The target was the acyl carrier protein from Streptomyces, possibly one domain of a longer chain.

Target sequence: MPTSTELITTTLTETFDLDPADVTPERTFEELGLDSLALVEMGLMLQERTGISLDDVPLHTTIDGLAALMDRAEAEQALTAAPNSSS

Starting antibody Fv, numbered sequentially along each chain: VH: EVQLVESGGGVVQPGGSLRLSCVASGFTSGLKGMNWVRQAPGKGLEWVAFVASNGSNKYYAESVRGRFTISRDDSKNTVFLQMDSLRPEDTAIYYCAKIQVIIRRGEINSFILHWGQGTLVTVSS VL: QSALTQPASVSGSPGQSITISCTGTSSDLGKYYSLSWYRQHPGEAPKAIIFDVSYRPSGISNRFSGSKFGNTASLTISGLQAEDEADYYCAALTVGGSWLFGGGTKVTVL

Folding the sequences together gives this model.
């Protein structure tokens, strides 16, 4: 399975035709030139591949920031079902 | 779209066993954590069991612990509920239930979006 | 015995607003995760109508709204219609990773 960072990066380079050299983890979607409509489109494409609904992604979100949220979301119920979630 | 189809319900005597199946189809990504939820006639919803997407974490309602076993076979997109030592109070419609996970404004949430039609289990002498 | 307490029934006339409460047994309902609401018409599977306290899944009328204050969550149905007659359940994920359902509320449209 590709990582969340790989999925986001692939979506940006293949669908939005961004130069891979510019698509680095610390960049925000706004810095990459995306607007709110582009983020909705990106979210739908990522949802198709991951099954995670992406709603209202802020423009100032970094690629790493979204990837971390997606990684946590993949594990959400699995993690909350763990015995050590008593805290 | 996503469909969940339960089967394996029927009439059994107290102390008997049944195995329920839930076949999932129509999804575009891997099958996520899956639940069984039951509803006794004229009563409310009761969560029964959960199996995580990794297949390792399994949790049960106290009322069924030690008697029911949830499992999954991802090669067939199927979730099972093995029900042993059945009691009259286990009589219910059993629903297979799939969560939807949402990231919204930096927060992660889930809810039960997809429900099957249910399969009836009747435990009586 | 559900740790989420709902009234057994609520009724209203067409066009009115009604509210269904869901009260946790702990001192802080916020210790439960993923507070959601489900509607069930007779003979049908439940359908999600609210998730994460106040958000509607796609296709759910804005007549349905949710809120939480303290240990009590609320589902409000405005502009009550005959099709709203159903059973309504609140639910939450516990810290142990299980779903906990309220006992259900039967809504009657007079």
């Amino acid at each position: 399975m590709p990582t969340s960072t790989e999925l986001i990066t692939t979506t940006l380079t293949e669908t939005f035709d961004l130069d891979p050299a510019d698509v680095t983890p610390e960049r925000t979607f706004e810095e990459l030139g995306l607007d709110s409509l582009a983020l909705v489109e990106m979210g739908l494409m990522l949802q198709e591949r991951t099954g995670i609904s992406l709603d209202d992604v802020p423009l100032h979100t970094t690629i790493d920031g979204l990837a971390a949220l997606m990684d946590r979301a993949e594990a959400e119920q699995a993690l909350t079902a763990a015995p050590n979630s008593s805290s | 779209e996503v469909q969940l189809v339960e089967s394996g319900g029927g009439v059994v005597q107290p102390g008997g066993s049944l195995r329920l199946s839930c076949v999932a189809s129509g999804f575009t990504s891997g099958l996520k954590g899956m639940n069984w939820v039951r509803q006794a006639p004229g009563k409310g919803l009761e969560w029964v069991a959960f199996v995580a997407s990794n297949g390792s974490n399994k949790y049960y309602a106290e009322s069924v612990r030690g008697r029911f076993t949830i499992s999954r076979d991802d090669s067939k997109n199927t979730v099972f509920l093995q029900m042993d030592s059945l009691r009259p109070e286990d009589t219910a419609i059993y629903y297979c239930a799939k969560i939807q996970v949402i990231i919204r404004r930096g927060e992660i949430n889930s809810f039960i979006l997809h429900w099957g039609q249910g399969t009836l289990v009747t435990v009586s002498s | 015995q559900s740790a989420l307490t709902q009234p057994a029934s609520v009724s209203g006339s067409p066009g009115q607003s009604i509210t269904i409460s869901c009260t946790g047994t702990s001192s802080d309902l916020g210790k439960y995760y993923s507070l959601s609401w489900y509607r069930q018409h007779p003979g049908e599977a439940p359908k999600a109508i609210i998730f994460d306290v106040s958000y509607r899944p796609s296709g759910i009328s804005n007549r349905f709204s949710g809120s939480k204050f303290g240990n009590t969550a609320s589902l409000t149905i405005s502009g009550l219609q005959a099709e709203d007659e159903a059973d309504y359940y609140c639910a939450a994920l516990t810290v142990g990773g299980s779903w906990l359902f309220g006992g259900g509320t039967k809504v009657t449209v007079l």

All the structures here are computed, and every effect on binding is likewise a calculated judgment, drawn from how a structure prediction model rated the interface; nothing was measured.

The first candidate carried VH I102A + VH R105S, both in CDR-H3. In the starting design, our first reference, Ile102 lay against target Ser53, while Arg105 made a salt bridge and side-chain contact with target Asp56 and a backbone hydrogen bond with target Asp55. For this double variant, the predicted binding affinity declined, so the reference stayed as it was. Ala102 only grazed Ser53, and Ser105 kept no more than slight contact with the two aspartates. Losing a positive charge beside acidic residues probably hurt, though the pair cannot be separated.

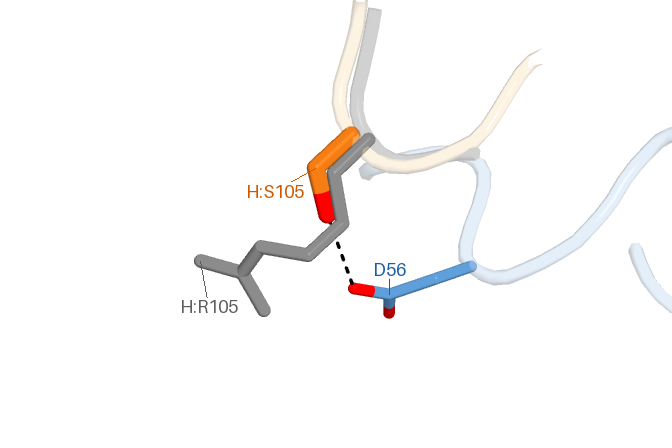
Close-up of VH R105S near target Asp56, with the old side chain in gray, the new one in orange and the target in blue. Throughout, dashed lines are the polar contacts of just the one model drawn; some don't hold up in repeat predictions, and the text doesn't count them.

VH N35L + VH S53N altered CDR-H1 and CDR-H2. Asn35 had touched target Gln77 lightly, and VH Ser53 had made slight contact with target Glu74. Assessed together, the two mutations gave a binder predicted to underperform the reference, which was kept. Asn53 actually gained a hydrogen bond to Glu74, plus a backbone hydrogen bond and side-chain contact with Gln77. Leu35, however, had no lasting contact, and contacts by VH Phe50, Val101 and Arg105 were lost elsewhere. Leucine cannot replace asparagine's polar side chain, which may have counted against it near a glutamine.

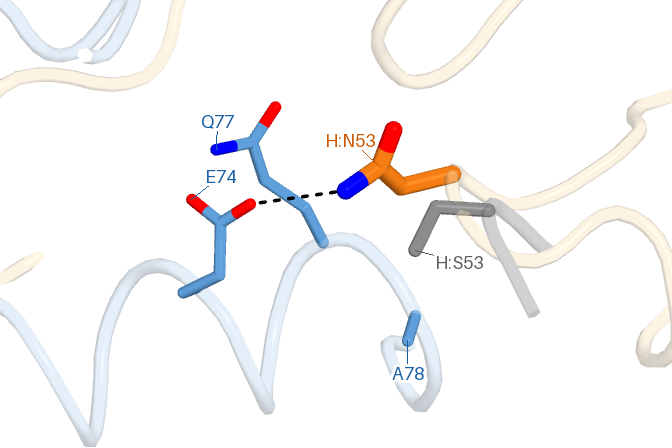
Close-up of VH S53N with target Glu74, Gln77 and Ala78.

VH R104L + VL L93F paired a CDR-H3 mutation with one in CDR-L3. Arg104 had rested against target Asp55 and formed a salt bridge with it; VL Leu93 had only brushed target Gln77 and Thr80. The variant's affinity was predicted to sink below that of the reference, and neither mutation was carried forward. Leu104 still lay against Asp55 but, being uncharged, could not form the salt bridge, which is a likely part of the loss. Phe93 made no lasting contact, so it may have contributed too.

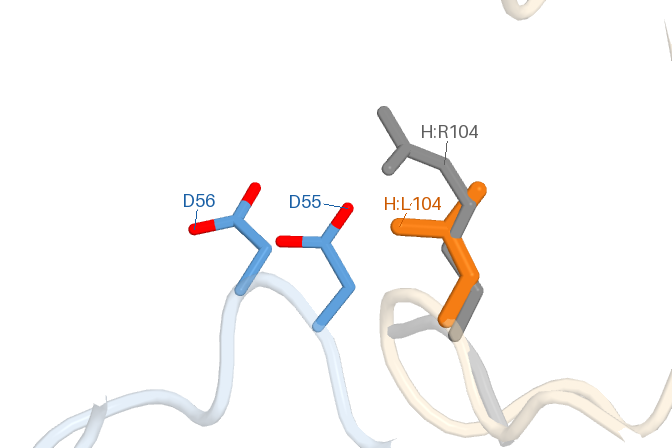
Close-up of VH R104L with target Asp55 and Asp56.

VH I99F enlarged a residue near the start of CDR-H3, where Ile99 had made only slight contact with target Gln77. Bottom line on I99F: poorer predicted binding, and the reference held. The modelled binding pose moved, leaving Phe99 with a glancing contact to target Thr80. VH Thr28 and Ile102 gained contacts with target Glu48 and Asp55, but VH Phe50 came away from Gln77 and Arg105 lost its backbone hydrogen bond with Asp55. The bulkier aromatic ring may have been hard to accommodate.

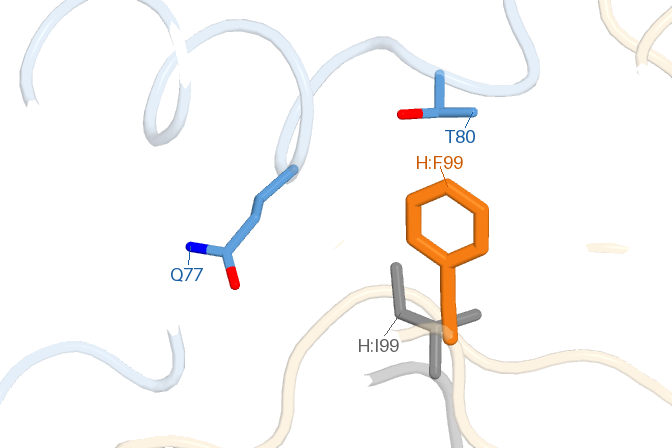
Close-up of VH I99F with target Gln77 and Thr80.

VH R104P returned to the CDR-H3 arginine that touched target Asp55 and formed a salt bridge with it. With proline there, the candidate was likely a far poorer binder than the reference, by prediction, and it was dropped. The model could not place this variant on the target reliably, so its contacts cannot be read. Proline removes the positive charge and also stiffens the backbone, and either could have disturbed the loop.

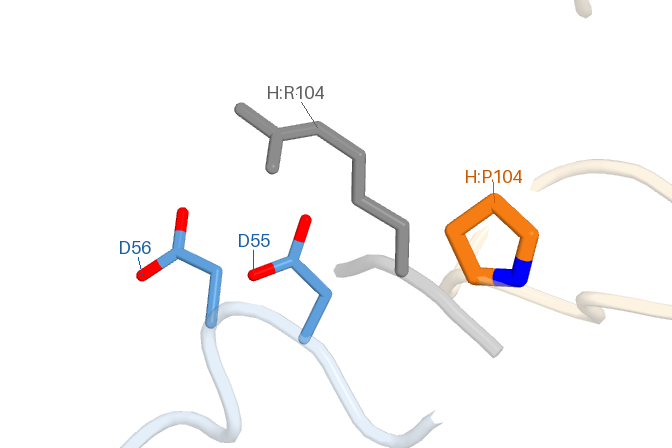
Close-up of VH R104P laid onto the earlier design's pose, with target Asp55 and Asp56.

VH R104K tested lysine at the same position, again in place of the arginine paired with target Asp55. The predicted affinity flag for this mutation read flat: level with the reference, which remained unchanged. Lys104 kept both the side-chain contact and the salt bridge with Asp55. The likely reason is simple: lysine preserves the positive charge.

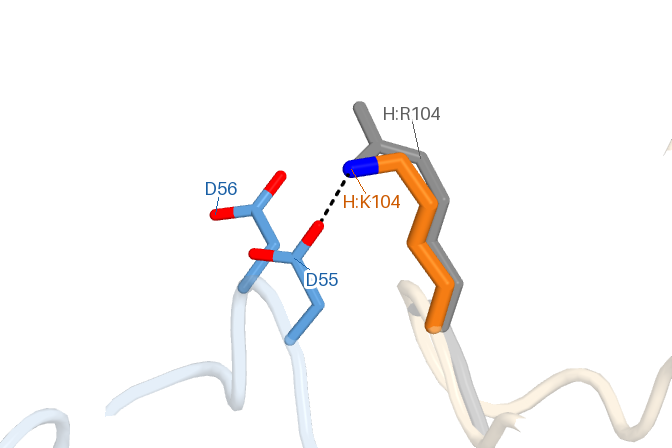
Close-up of VH R104K with target Asp55 and Asp56.

VH R104N + VL G97L combined a polar, uncharged replacement for that arginine with a larger residue in CDR-L3. VL Gly97 had made only slight contact with target Gln77 and Thr80. For the pair, predicted binding affinity declined, and the reference was retained. Asn104 still touched Asp55 but made no salt bridge, while Leu97 found no lasting contact. Several VH CDR-H2 contacts were rearranged, and VH Ile103 lost its contact with target Leu54. The missing charge at position 104 is again a plausible cause, but the leucine cannot be excluded.

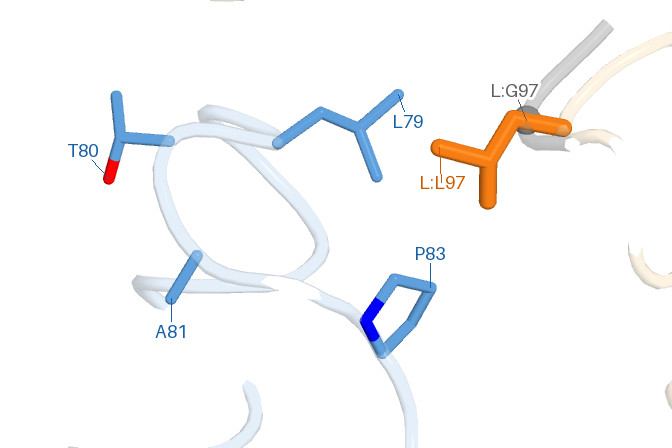
Close-up of VL G97L with target Leu79, Thr80, Ala81 and Pro83.

VH S29F replaced a small polar residue in CDR-H1. Ser29 had sat against target Thr50, and its side chain had formed a hydrogen bond to the backbone of target Gly51. Assessed alone, S29F was predicted to underperform the reference, so serine stayed. Phe29 held no lasting contact with the target. VH Lys32 shifted to interact with Gly51, giving up its salt bridge with target Glu74. Phenylalanine is much larger and cannot make serine's side-chain hydrogen bond, which probably explains at least part of the decline.

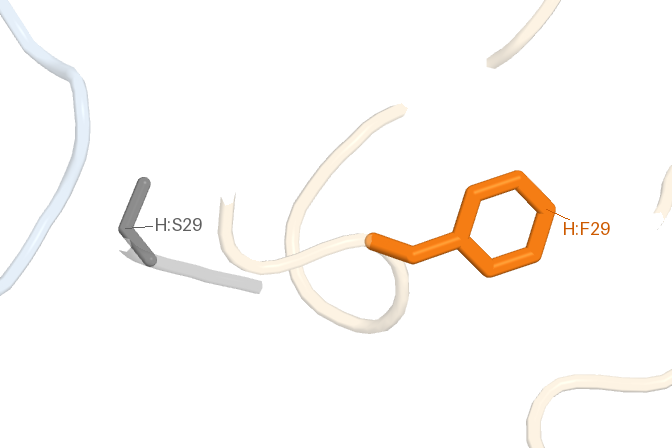
Close-up of VH S29F, with the old binder laid onto the new pose and no target residue close enough to be drawn.

VH I103M affected the centre of CDR-H3. Ile103 had nestled among target Ile52, Leu54, Leu69, Met70 and Ala73, while its backbone hydrogen-bonded with target Ser53 and Asp55. The methionine variant's affinity was predicted to sink far below that of the reference, and the mutation was rejected. Yet Met103 reproduced all those contacts. The losses lay elsewhere: VH Phe50 no longer touched Gln77, and Arg105 lost its backbone hydrogen bond with Asp55. These changes do not account convincingly for so large a drop.

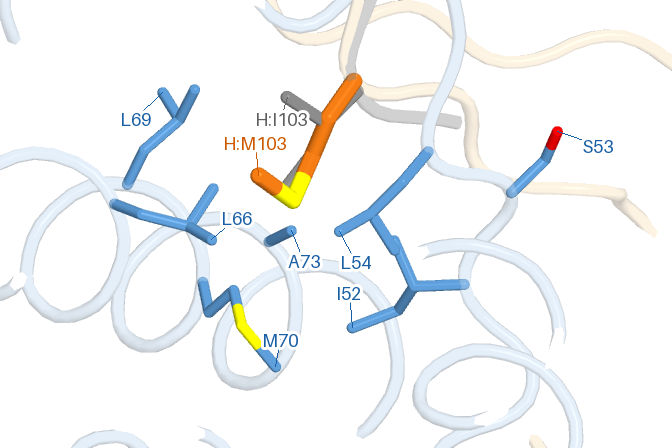
Close-up of VH I103M with target Ile52, Ser53, Leu54, Leu66, Leu69, Met70 and Ala73.

VH I102F placed an aromatic residue next door, where Ile102 had leaned on target Ser53. Bottom line on I102F: predicted binding essentially unaffected, with the reference left in place. Phe102 also lay against Ser53. VH Phe50 and Ala52 picked up target Leu79, and VH Gly33 gained a backbone hydrogen bond with Gln77, while Phe50's contact with Gln77 and Arg105's backbone hydrogen bond with Asp55 disappeared. Phenylalanine probably sufficed because it is still a sizeable hydrophobic residue.

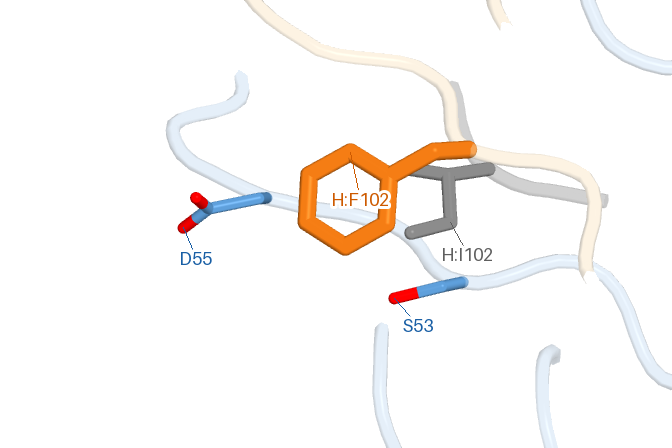
Close-up of VH I102F with target Ser53 and Asp55.

VH I103F put the same aromatic side chain at the position surrounded by target Ile52, Leu54, Leu69, Met70 and Ala73. With Phe103, the candidate was likely a far poorer binder than the reference, again by prediction, and isoleucine was retained. No trustworthy placement emerged, so there are no new contacts to interpret. Phenylalanine is bulkier than isoleucine and may simply have been too large for this hydrophobic site.

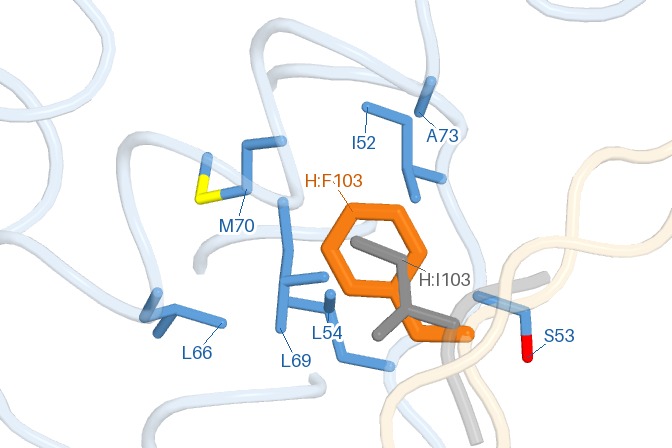
Close-up of VH I103F with target Ile52, Ser53, Leu54, Leu66, Leu69, Met70 and Ala73.

VL Y55K changed a CDR-L2 tyrosine that had no lasting contact with the target. The predicted affinity flag read up, and this variant became the new reference. Lys55 did not settle against the target either. The modelled pose moved, VH Ser53 gained a hydrogen bond to target Glu74, and VH Arg105 lost its backbone hydrogen bond with Asp55 while keeping its salt bridge with Asp56. The target is rich in acidic residues, so the added positive charge may have helped at a distance, but the contacts do not prove it.

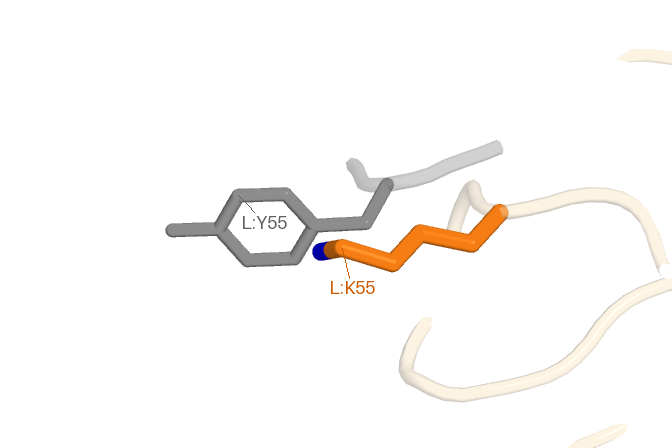
Close-up of VL Y55K, with no target residue close enough to be drawn.

VH G106S + VL G30A, built on the Y55K reference, made two small additions. VH Gly106, in CDR-H3, had just reached target Leu69, while VL Gly30, in CDR-L1, had no lasting target contact. For this pair, predicted binding affinity held steady, and the reference was not replaced. Ser106 still made only slight contact with Leu69, and Ala30 made none that lasted. VH Lys32 lost side-chain contacts with target Thr50 and Glu74, and VH Ser53 lost its hydrogen bond to Glu74. The contacts alone would have suggested a decline, so they do not explain the level result.

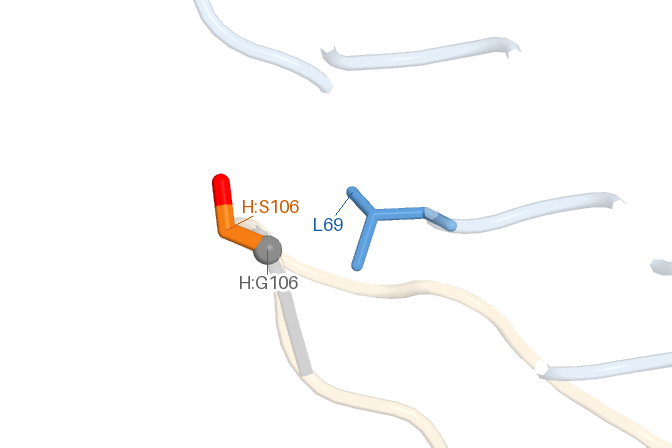
Close-up of VH G106S with target Leu69.

VH L31V + VL V95P joined a conservative CDR-H1 change to a proline in CDR-L3. VH Leu31 had no lasting target contact, and VL Val95 had lightly touched target Leu79. Assessed together, they gave a binder predicted to outperform the reference, and both were carried forward alongside VL Y55K. Val31 still made no lasting contact, and Pro95 moved its light touch to target Ala78. VH Ser29 gained contact with target Arg49, though VH Lys32 lost its hydrogen bond to the Thr50 backbone. These modest shifts give no clear reason for the gain, nor do they show which mutation supplied it.

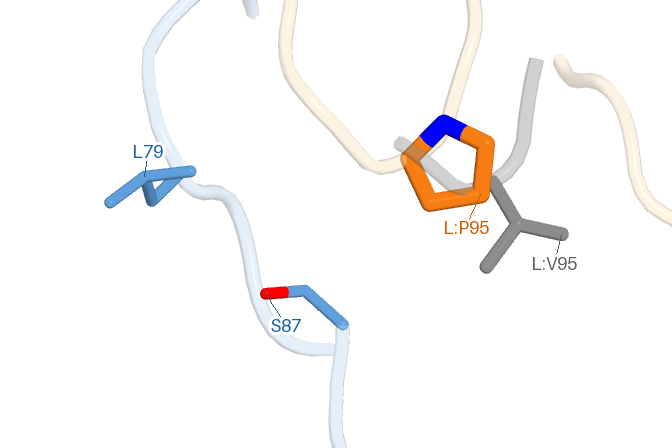
Close-up of VL V95P with target Leu79 and Ser87.

VH R105G, made on the updated reference, removed the whole side chain that touched target Asp56 and formed a salt bridge with it. The variant's affinity was predicted to sink below that of the reference, so arginine remained. Gly105 formed a backbone hydrogen bond with target Asp55 but had no side chain to reach Asp56. VH Ser29 also lost its contact with Arg49. The missing positive charge opposite an aspartate is the likeliest cause.

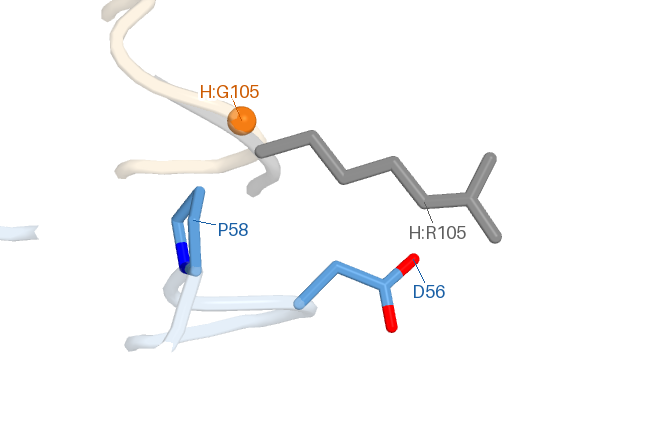
Close-up of VH R105G with target Asp56 and Pro58.

VH A52S added a hydroxyl group in CDR-H2. Ala52 had touched target Ala78 in the starting design, but in the current reference it had no lasting contact. Bottom line on A52S: predicted binding unaffected, with alanine kept. Ser52 made no lasting contact either, and nothing else of note changed. A small substitution that does not engage the target would be expected to matter little.

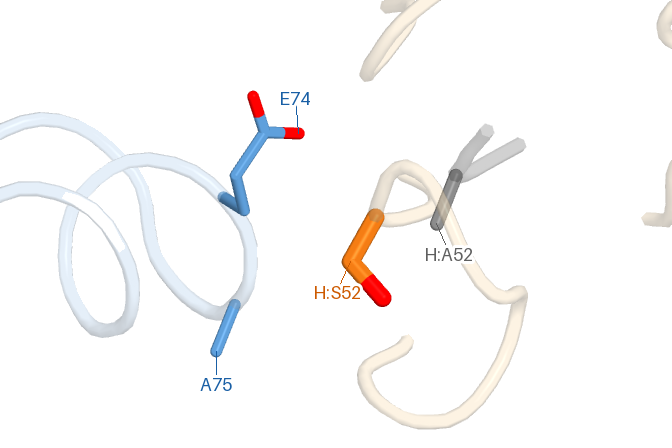
Close-up of VH A52S with target Glu74 and Ala75.

The best design therefore carried VL Y55K + VH L31V + VL V95P, and its predicted binding was far better than that of the starting antibody.

Final design: VH: EVQLVESGGGVVQPGGSLRLSCVASGFTSGVKGMNWVRQAPGKGLEWVAFVASNGSNKYYAESVRGRFTISRDDSKNTVFLQMDSLRPEDTAIYYCAKIQVIIRRGEINSFILHWGQGTLVTVSS VL: QSALTQPASVSGSPGQSITISCTGTSSDLGKYYSLSWYRQHPGEAPKAIIFDVSKRPSGISNRFSGSKFGNTASLTISGLQAEDEADYYCAALTPGGSWLFGGGTKVTVL

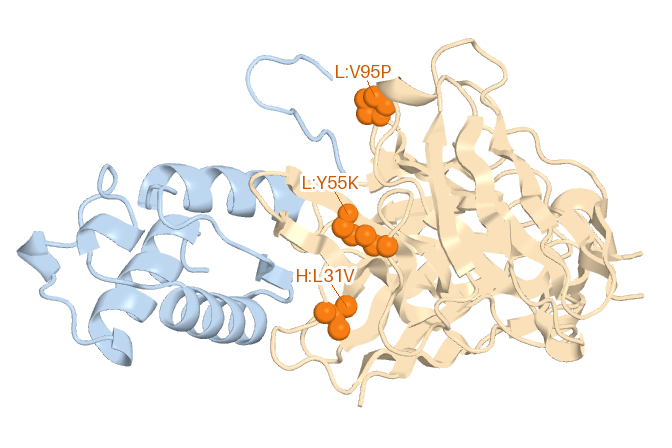
The whole final complex, with the target in pale blue, the binder in pale orange and the side chains that differ from the start shown as orange spheres.

Taken together, the predictions favor a binder that reaches this target mainly through CDR-H3. At its centre, VH position 103 wants isoleucine: it sits among target Ile52, Leu54, Leu69 and Met70, and both methionine and phenylalanine were predicted to be far worse, even though methionine kept the same contacts. Neighbouring position 102 is more forgiving. Phenylalanine matched isoleucine there, while alanine failed only in company with R105S, so its own effect is unknown.

The two arginines that follow face acidic residues. Position 104 appears to want a positive charge for target Asp55: lysine matched arginine, whereas leucine and asparagine came with poorer predictions, each alongside a VL mutation that clouds the verdict. Proline is best avoided there. Position 105 favors arginine for target Asp56; glycine alone was predicted to be worse, as was serine when paired with I102A.

Around this core, VH position 29 favors a small polar serine near target Thr50 and Gly51 over phenylalanine, and position 99 favors isoleucine over phenylalanine. In the final model, VH Lys32 pairs with target Glu74, and VL Leu93, Gly97 and Trp99 all meet target Gln77, although neither Lys32 nor Trp99 was itself varied.

Two cautions remain. Residues away from the interface can matter in these predictions, as VL Y55K showed; a positive charge there may suit so acidic a target. And counting contacts is an unreliable guide: VH Arg105's backbone hydrogen bond with Asp55 vanished in better, level and worse candidates alike.